How does a binder get a grip on a surface where greasy and charged side chains lie side by side? That was the problem posed by this site on a bacterial DUF5615 domain-containing protein. Its helices, strand and loops offered valine, isoleucine and aromatic rings, which favor burial, among lysine, arginine and aspartate, which need water or a polar partner.

The target sequence, possibly one domain of a larger protein, was: MEKIKLYIDEDLSDRIAVALRSKGFNVVSAHELDMRGKADKEQLAYATKHGRVLLPRNVKHFVILQREYYEKGMSHNGIVVTDYLPLKELSRRITNFLNVRQRDEIKNSLDWLQNYK

The starting binder was this nanobody: QLQLQESGPGLVKPSETLSLTCTVSGGSVSSSGYAWGWIRQPPGKGLEWIGHIILIGSTFYNPSLENRVTISVDTSKNQFSLKLSSVTAADTAVYYCARGPARITGDLSLTPDYRGQGTLVTVSS

Predicted complex (target, then binder):
Amino acid sequence: MEKIKLYIDEDLSDRIAVALRSKGFNVVSAHELDMRGKADKEQLAYATKHGRVLLPRNVKHFVILQREYYEKGMSHNGIVVTDYLPLKELSRRITNFLNVRQRDEIKNSLDWLQNYK
Amino acid sequence: QLQLQESGPGLVKPSETLSLTCTVSGGSVSSSGYAWGWIRQPPGKGLEWIGHIILIGSTFYNPSLENRVTISVDTSKNQFSLKLSSVTAADTAVYYCARGPARITGDLSLTPDYRGQGTLVTVSS
Repeated sequence: MEKIKLYIDEDLSDRIAVALRSKGFNVVSAHELDMRGKADKEQLAYATKHGRVLLPRNVKHFVILQREYYEKGMSHNGIVVTDYLPLKELSRRITNFLNVRQRDEIKNSLDWLQNYK
Repeated sequence: QLQLQESGPGLVKPSETLSLTCTVSGGSVSSSGYAWGWIRQPPGKGLEWIGHIILIGSTFYNPSLENRVTISVDTSKNQFSLKLSSVTAADTAVYYCARGPARITGDLSLTPDYRGQGTLVTVSS
């Protein structure tokens, strides 16, 4: 079973990636990768190229991107969207998500971090 | 135990609206983590996804049907429903209500983890 590798976009604190790695999860952030300021489509393309699930905050735009990917026959490794959350709650929900889901379950899909509260 | 039960008229006249209700028991239509939707099987054909709703997210319809289909939820009755307008004989099928993960899949369809027994709807004069 293949574990999820997570990519957190720039709208979220890079401290989350550090905290999750200390728990043994494979997580990187846009802040750590010189990807700040890139458009949502570029963030998704980068995550996809590097075998990562994208965790962004712009829910509406990523729902639109998910439909666009379907219409154009494009693939990605998964998206899990979130609204704003305090750092502690965000860390807890991401931990739940990473413990419950495997890569095959999320590939080409968009999920909500709210489902893991 | 979770149960999904379809109800509605078994016979619909051409050009009218097909209307079905799914009653959820042994669980809640409001439960997070699930999508609720409809699939159908025309005679002699495979299963066809109609549409589904994710309460915290959005409603998704099969593109071939999307201008004729509406799916809605009544949380107070623990039910969800299907309306398919302007029906023709091609809409004759066994209709199933279904539950699946609250995810938007790559083909936008519902992947059922549970479905009802099904109800035959015949479109005929």

Every structure and outcome here came from computation, and none was measured. Residues were numbered sequentially along each chain, without an antibody numbering scheme.

In the starting model, the binder's CDR3 loop set I104 among target V63, Q66, L110 and W112, with binder R103 against target D111 and binder D107 and L108 against target Y70. From CDR2, I54 and I56 met target W112, and F60 met target R67. The backbones of binder G33 and A102 hydrogen-bonded to target N115. This design was the first lead, and each mutant was built on the current lead and compared with it.

The G106R mutant, altered in CDR3, was predicted to bind about as well as the starting design. The glycine had made a backbone-to-backbone hydrogen bond with target N108, whereas the arginine simply rested against that residue. The bond from the binder's T105 backbone to target Q66 also disappeared. Added side-chain contact may have offset the lost hydrogen bonding, and the mutation was not kept.

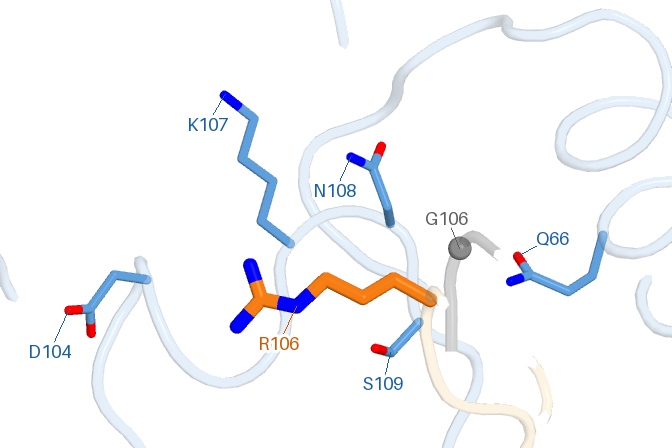
G106R near target Q66 and N108, with the old residue in gray, the new side chain in orange and target residues in blue. These views use one predicted model apiece and draw its polar contacts as dashes; the description keeps to bonds found in a majority of the models.

Under L108Y, also in CDR3, predicted affinity held steady. Tyrosine lay against target Y70, as leucine had. Binder S32 gained a hydrogen bond to target D83, but binder I56 left target W112, and the backbones of binder I104 and T105 lost their bonds to target Q66. The larger ring apparently reshuffled contacts for no net return, so leucine stayed.

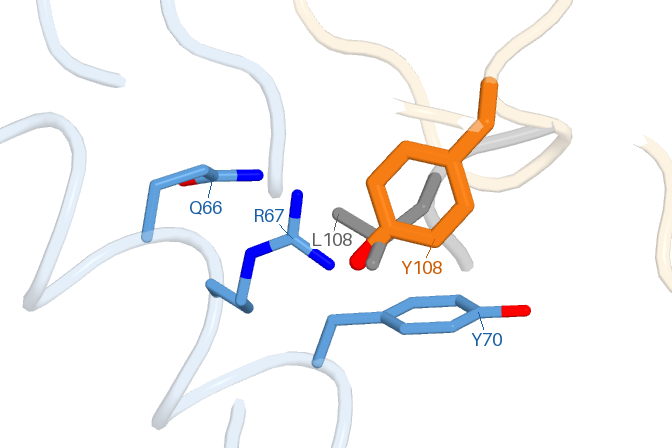
L108Y with target Q66, R67 and Y70.

Next came D107L in CDR3, and the prediction was reduced binding. Aspartate had leaned on target Y70, while leucine found no lasting partner. The backbone bonds from binder T105 to target Q66 and from binder G106 to target N108 went too, although G106R had shed those without penalty. Perhaps the aspartate helped shape the loop, or suited a water-exposed position better than a hydrophobic residue did. The lead was unchanged.

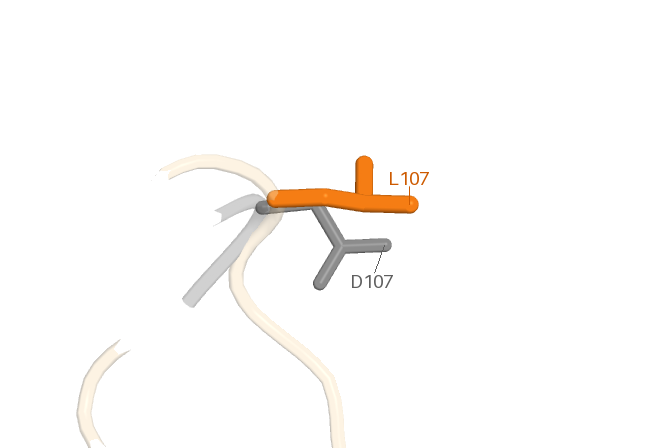
D107L, with the old binder laid onto the new pose and no target residue close enough to draw.

The S58F mutant, altered in CDR2, bound the target better in the prediction. Serine had made no consistent contact, but the phenyl ring reached target V59, K60, V63 and W112. Nearby, binder L55 took over from binder I56 against target W112. Valines, an indole and the hydrocarbon stem of a lysine make good company for an aromatic ring, so covering that nonpolar patch probably supplied the gain. This mutant became the current lead.

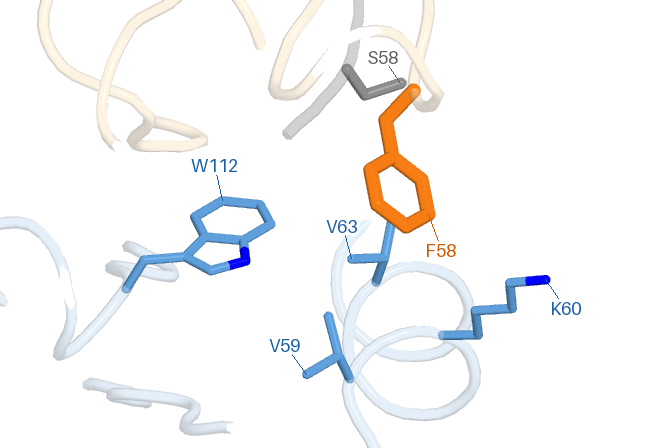
S58F with target V59, K60, V63 and W112.

With L55T in CDR2, computed affinity stayed about level. Leucine had rested on target W112, threonine made no lasting contact, and binder F58 slipped off target V59. Those contacts seemed dispensable, perhaps because other binder residues still covered the tryptophan. The current lead kept its leucine.

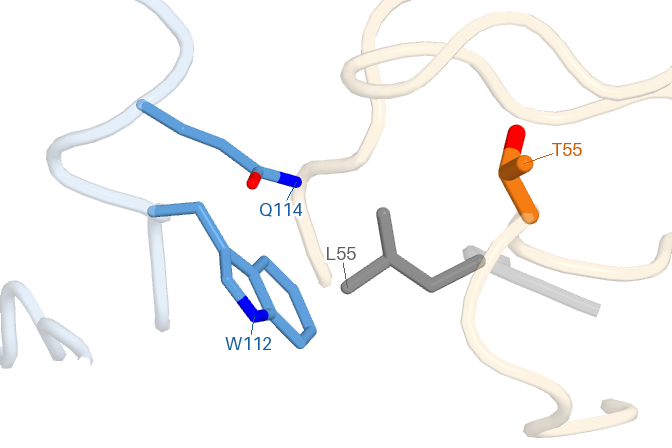
L55T beside target W112 and Q114.

For D107I, back in CDR3, the predicted call was weaker binding. The aspartate only grazed target Y70 in this lead, and isoleucine held no contact at all. The backbone bonds from binder T105 and G106 to target Q66 and N108 were again lost, as was the contact between binder F60 and target R67. Both hydrophobic replacements had now fared worse, suggesting that aspartate contributed through loop shape or solvation more than through direct contact. It was retained.

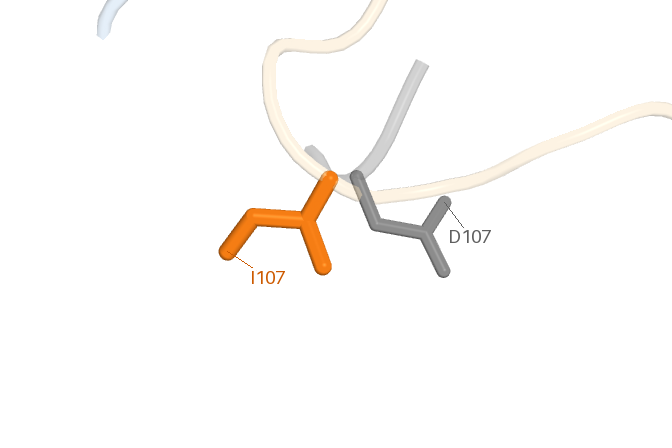
D107I, with the old binder superimposed on the new pose and no target residue near enough to show.

The R103E mutant, a charge reversal in CDR3, was predicted to bind far worse. Arginine had lain against target D111 while also sitting close to the like charge of target R101. Looking only at that positive neighbor, you might have expected glutamate to help. Yet the mutant could not be placed on the target with confidence, so its contacts could not be read. A plausible inference was that the acidic target D111 mattered more and repelled the new carboxylate. Arginine stayed.

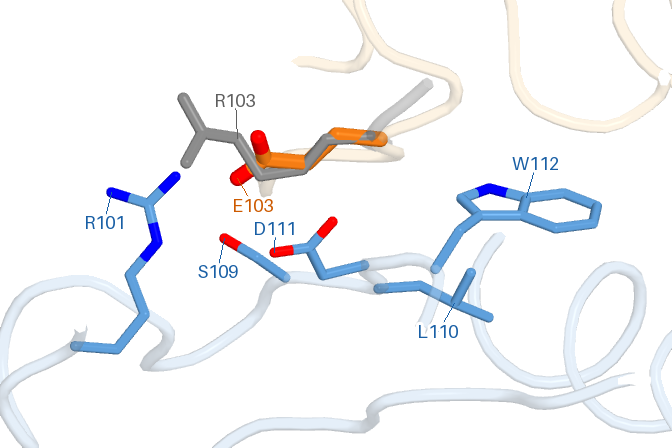
R103E with target R101, L110, D111 and W112.

Under F58R in CDR2, modelled affinity was about unchanged. Arginine gave up the ring's contacts with target V59, K60 and V63, stayed against target W112, and formed a salt bridge with target D83. The surroundings shifted as well. Binder T59 and F60 let go of target R67, binder F60 and the A102 backbone turned to target W112, and binder G33 replaced A102 in bonding to target N115. A different set of interactions apparently did a comparable job, and the current lead kept phenylalanine.

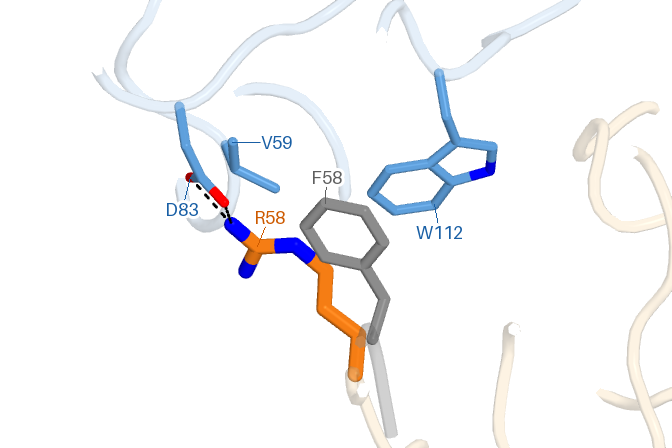
F58R with target V59, D83 and W112, the old binder laid onto the new pose.

Then came I104H in CDR3, and the prediction was a large loss of binding. Isoleucine had nestled among target V63, Q66, L110 and W112, while its backbone hydrogen-bonded to target Q66 and to the backbone of target L110. With histidine, no reliable arrangement of the complex emerged. A flat, polar imidazole was probably a poor substitute for a branched hydrocarbon in this mostly nonpolar niche, and the mutation was dropped.

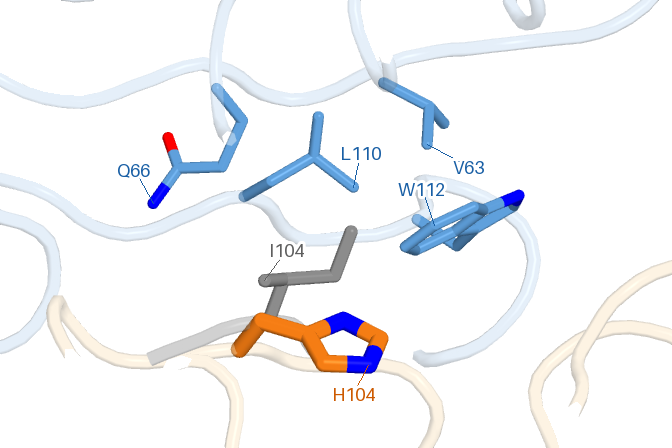
I104H among target V63, Q66, L110 and W112.

The G106R mutant, this time built on the lead carrying F58, was predicted to bind better. Glycine's backbone bond to target N108 gave way to a glancing contact between arginine and target Y70. More happened at a distance: binder F58 traded target V59, K60 and W112 for target I64 and R67, and binder R103 gained contact with target N115. The arginine's own contact hardly explained the gain, which may have come from a resettling of the whole interface. A mutation that had been neutral in one background thus helped in another, and the current lead now carried S58F and G106R.

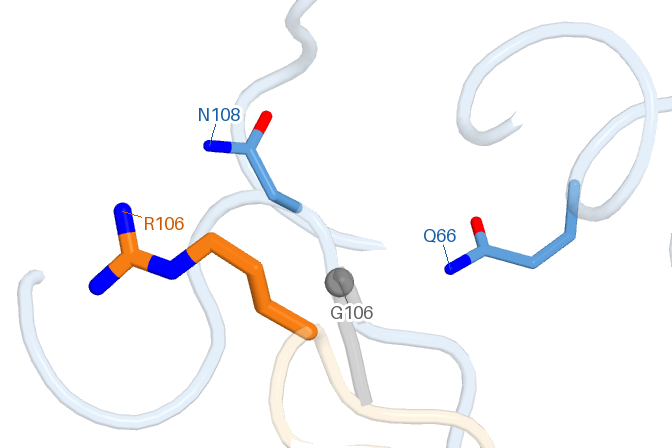
G106R with target Q66 and N108.

Under I104G in CDR3, predicted affinity fell steeply. Glycine removed the side chain that had sat among target V63, Q66, L110 and W112, and no trustworthy pose remained. In principle glycine could still make the same backbone hydrogen bonds, but it would leave a cavity and loosen the loop. Taken with the histidine result, this suggested a need for nonpolar bulk of a fitting shape. Isoleucine was kept.

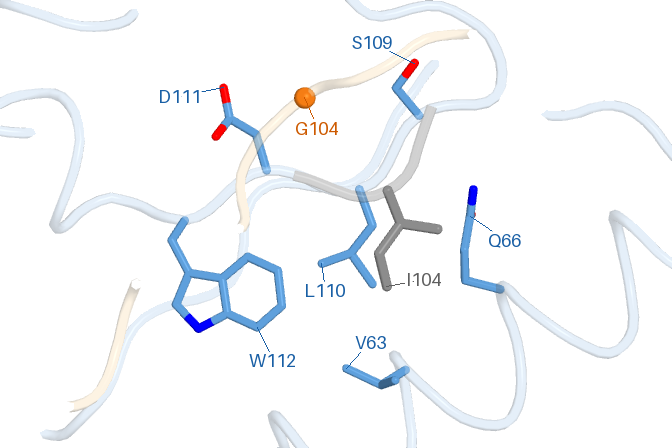
I104G laid onto the earlier design's pose, with target V63, Q66, L110 and W112.

For F60G in CDR2, the computed verdict was reduced binding. Phenylalanine had only brushed target R67, and glycine did the same. However, binder F58 lost target I64 and R67, and binder R103 lost target N115, while binder I56 regained target W112. The ring may have helped hold its surroundings in place despite its slight direct contact. The current lead stood.

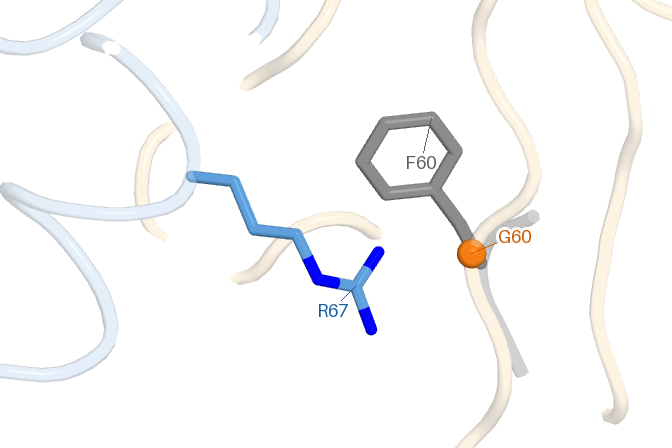
F60G beside target R67.

The F60M mutant was also predicted to bind worse than the current lead. Methionine lost the light touch on target R67, and no other contact changed, so the contacts explained little. Since neither glycine nor a flexible hydrophobic chain could stand in, the rigid aromatic shape may have been what counted. Phenylalanine remained.

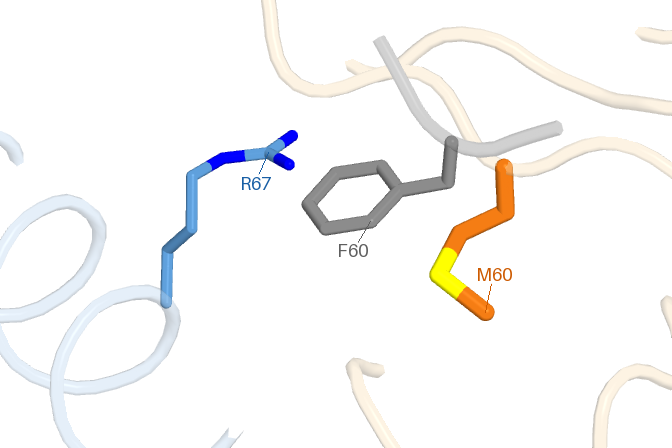
F60M beside target R67.

With R103S in CDR3, expected affinity went down. In this lead, arginine made a salt bridge with target D111 and lay against both that residue and target N115. Serine merely skimmed target L110, D111 and W112. Removing the positive charge near target R101 evidently did not repay the loss. The order of arginine, then serine, then glutamate fitted the idea that target D111 set the charge preference here, and arginine was retained.

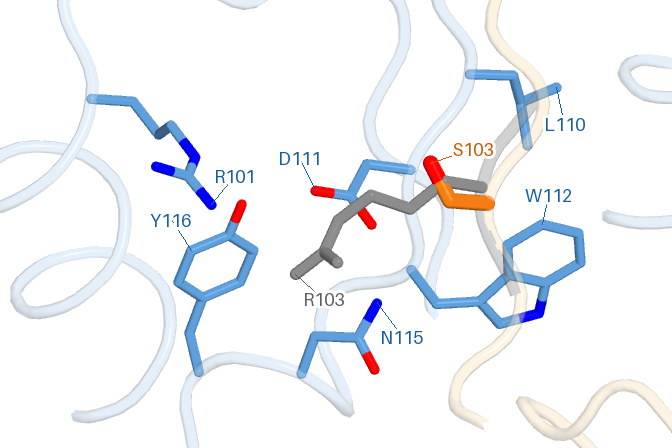
R103S with target R101, L110, D111, W112 and N115.

Next was G57E in CDR2, for which the prediction was enhanced binding. Glycine had had no regular partner, whereas glutamate formed a salt bridge with target K60. Binder S32 also gained a hydrogen bond to target W112, and binder F58 came away from target R67. The new charge pair was the likeliest source of the gain, since it put an idle position to work on a helix lysine. G57E joined S58F and G106R in the current lead.

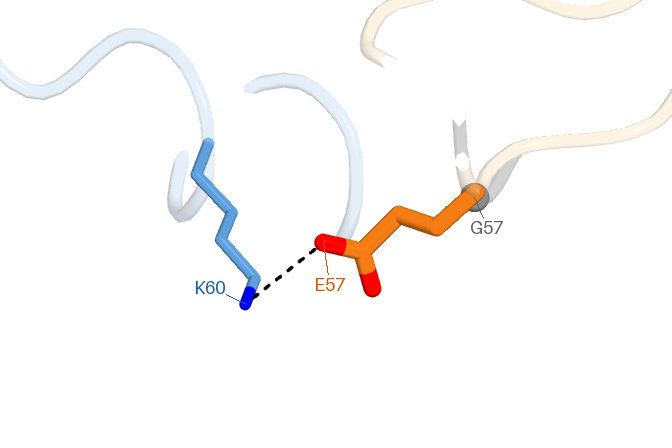
G57E with target K60.

The S109V mutant, altered in CDR3, bound about equally well in the model. Neither serine nor valine kept in touch with the target, and the other contacts were undisturbed. Extra hydrophobic surface presumably earned nothing with no partner to bury it against, so the mutation was not carried forward.

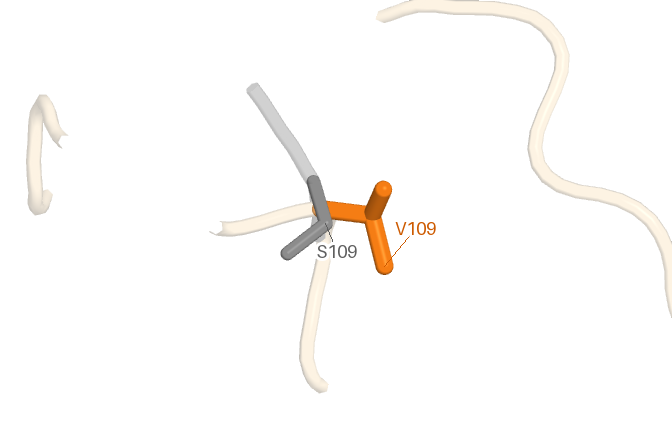
Binder mutation S109V, with no target residue close enough to draw.

Under L108H in CDR3, predicted affinity again held steady. Leucine had only a faint contact with target Y70 by this point, and histidine had no lasting one. Together with the earlier tyrosine, this pointed to a tolerant position at the rim of the interface. The lead kept leucine.

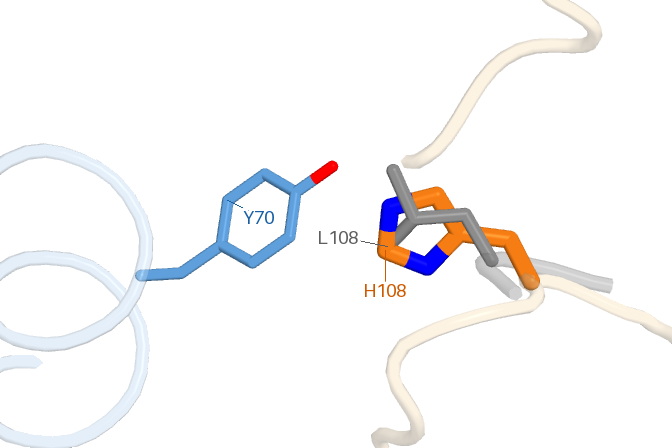
L108H near target Y70.

The best design overall therefore carried G57E, S58F and G106R. It was predicted to bind far better than the starting nanobody, and its interface was modelled with confidence.

Its sequence was: QLQLQESGPGLVKPSETLSLTCTVSGGSVSSSGYAWGWIRQPPGKGLEWIGHIILIEFTFYNPSLENRVTISVDTSKNQFSLKLSSVTAADTAVYYCARGPARITRDLSLTPDYRGQGTLVTVSS

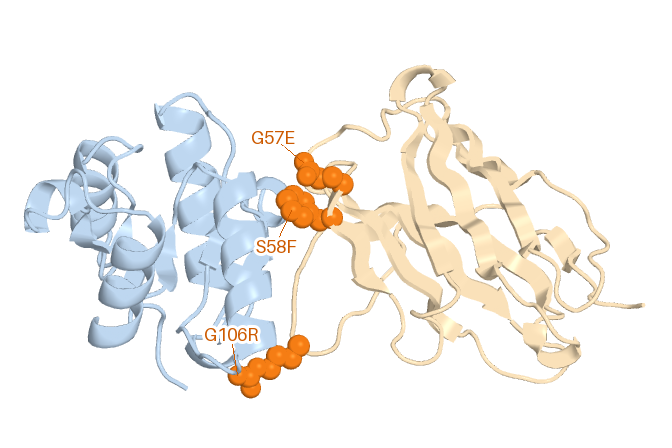
The whole final complex, with the target in pale blue, the binder in pale orange and the side chains changed by G57E, S58F and G106R as orange spheres.

So what did this target want from a binder? Above all, the predictions favored a CDR3 anchor made of a branched hydrophobic residue, binder I104, among target V63, Q66, L110 and W112, and a long positive one, binder R103, against target D111. In CDR2 they favored an acid at position 57 to pair with target K60, an aromatic ring at 60 near target R67, and a large side chain at 58. Phenylalanine there finished against target K60, V63 and I64, though arginine had done about as well in an earlier lead, reaching target D83. Binder I54 and A102 covered target W112, while CDR1 added contacts with target D83, W112 and Q114. Arginine at binder position 106, finally against target Y70 and N108, was favored only once F58 was present.

The substitutions tried at binder positions 55, 108 and 109 made little difference. The predictions argued against putting a hydrophobic residue in place of binder D107, taking the ring from binder F60 or shortening binder R103 to serine. They argued most strongly against reversing the charge at binder position 103, and against leaving the niche of binder I104 empty or filling it with a polar ring.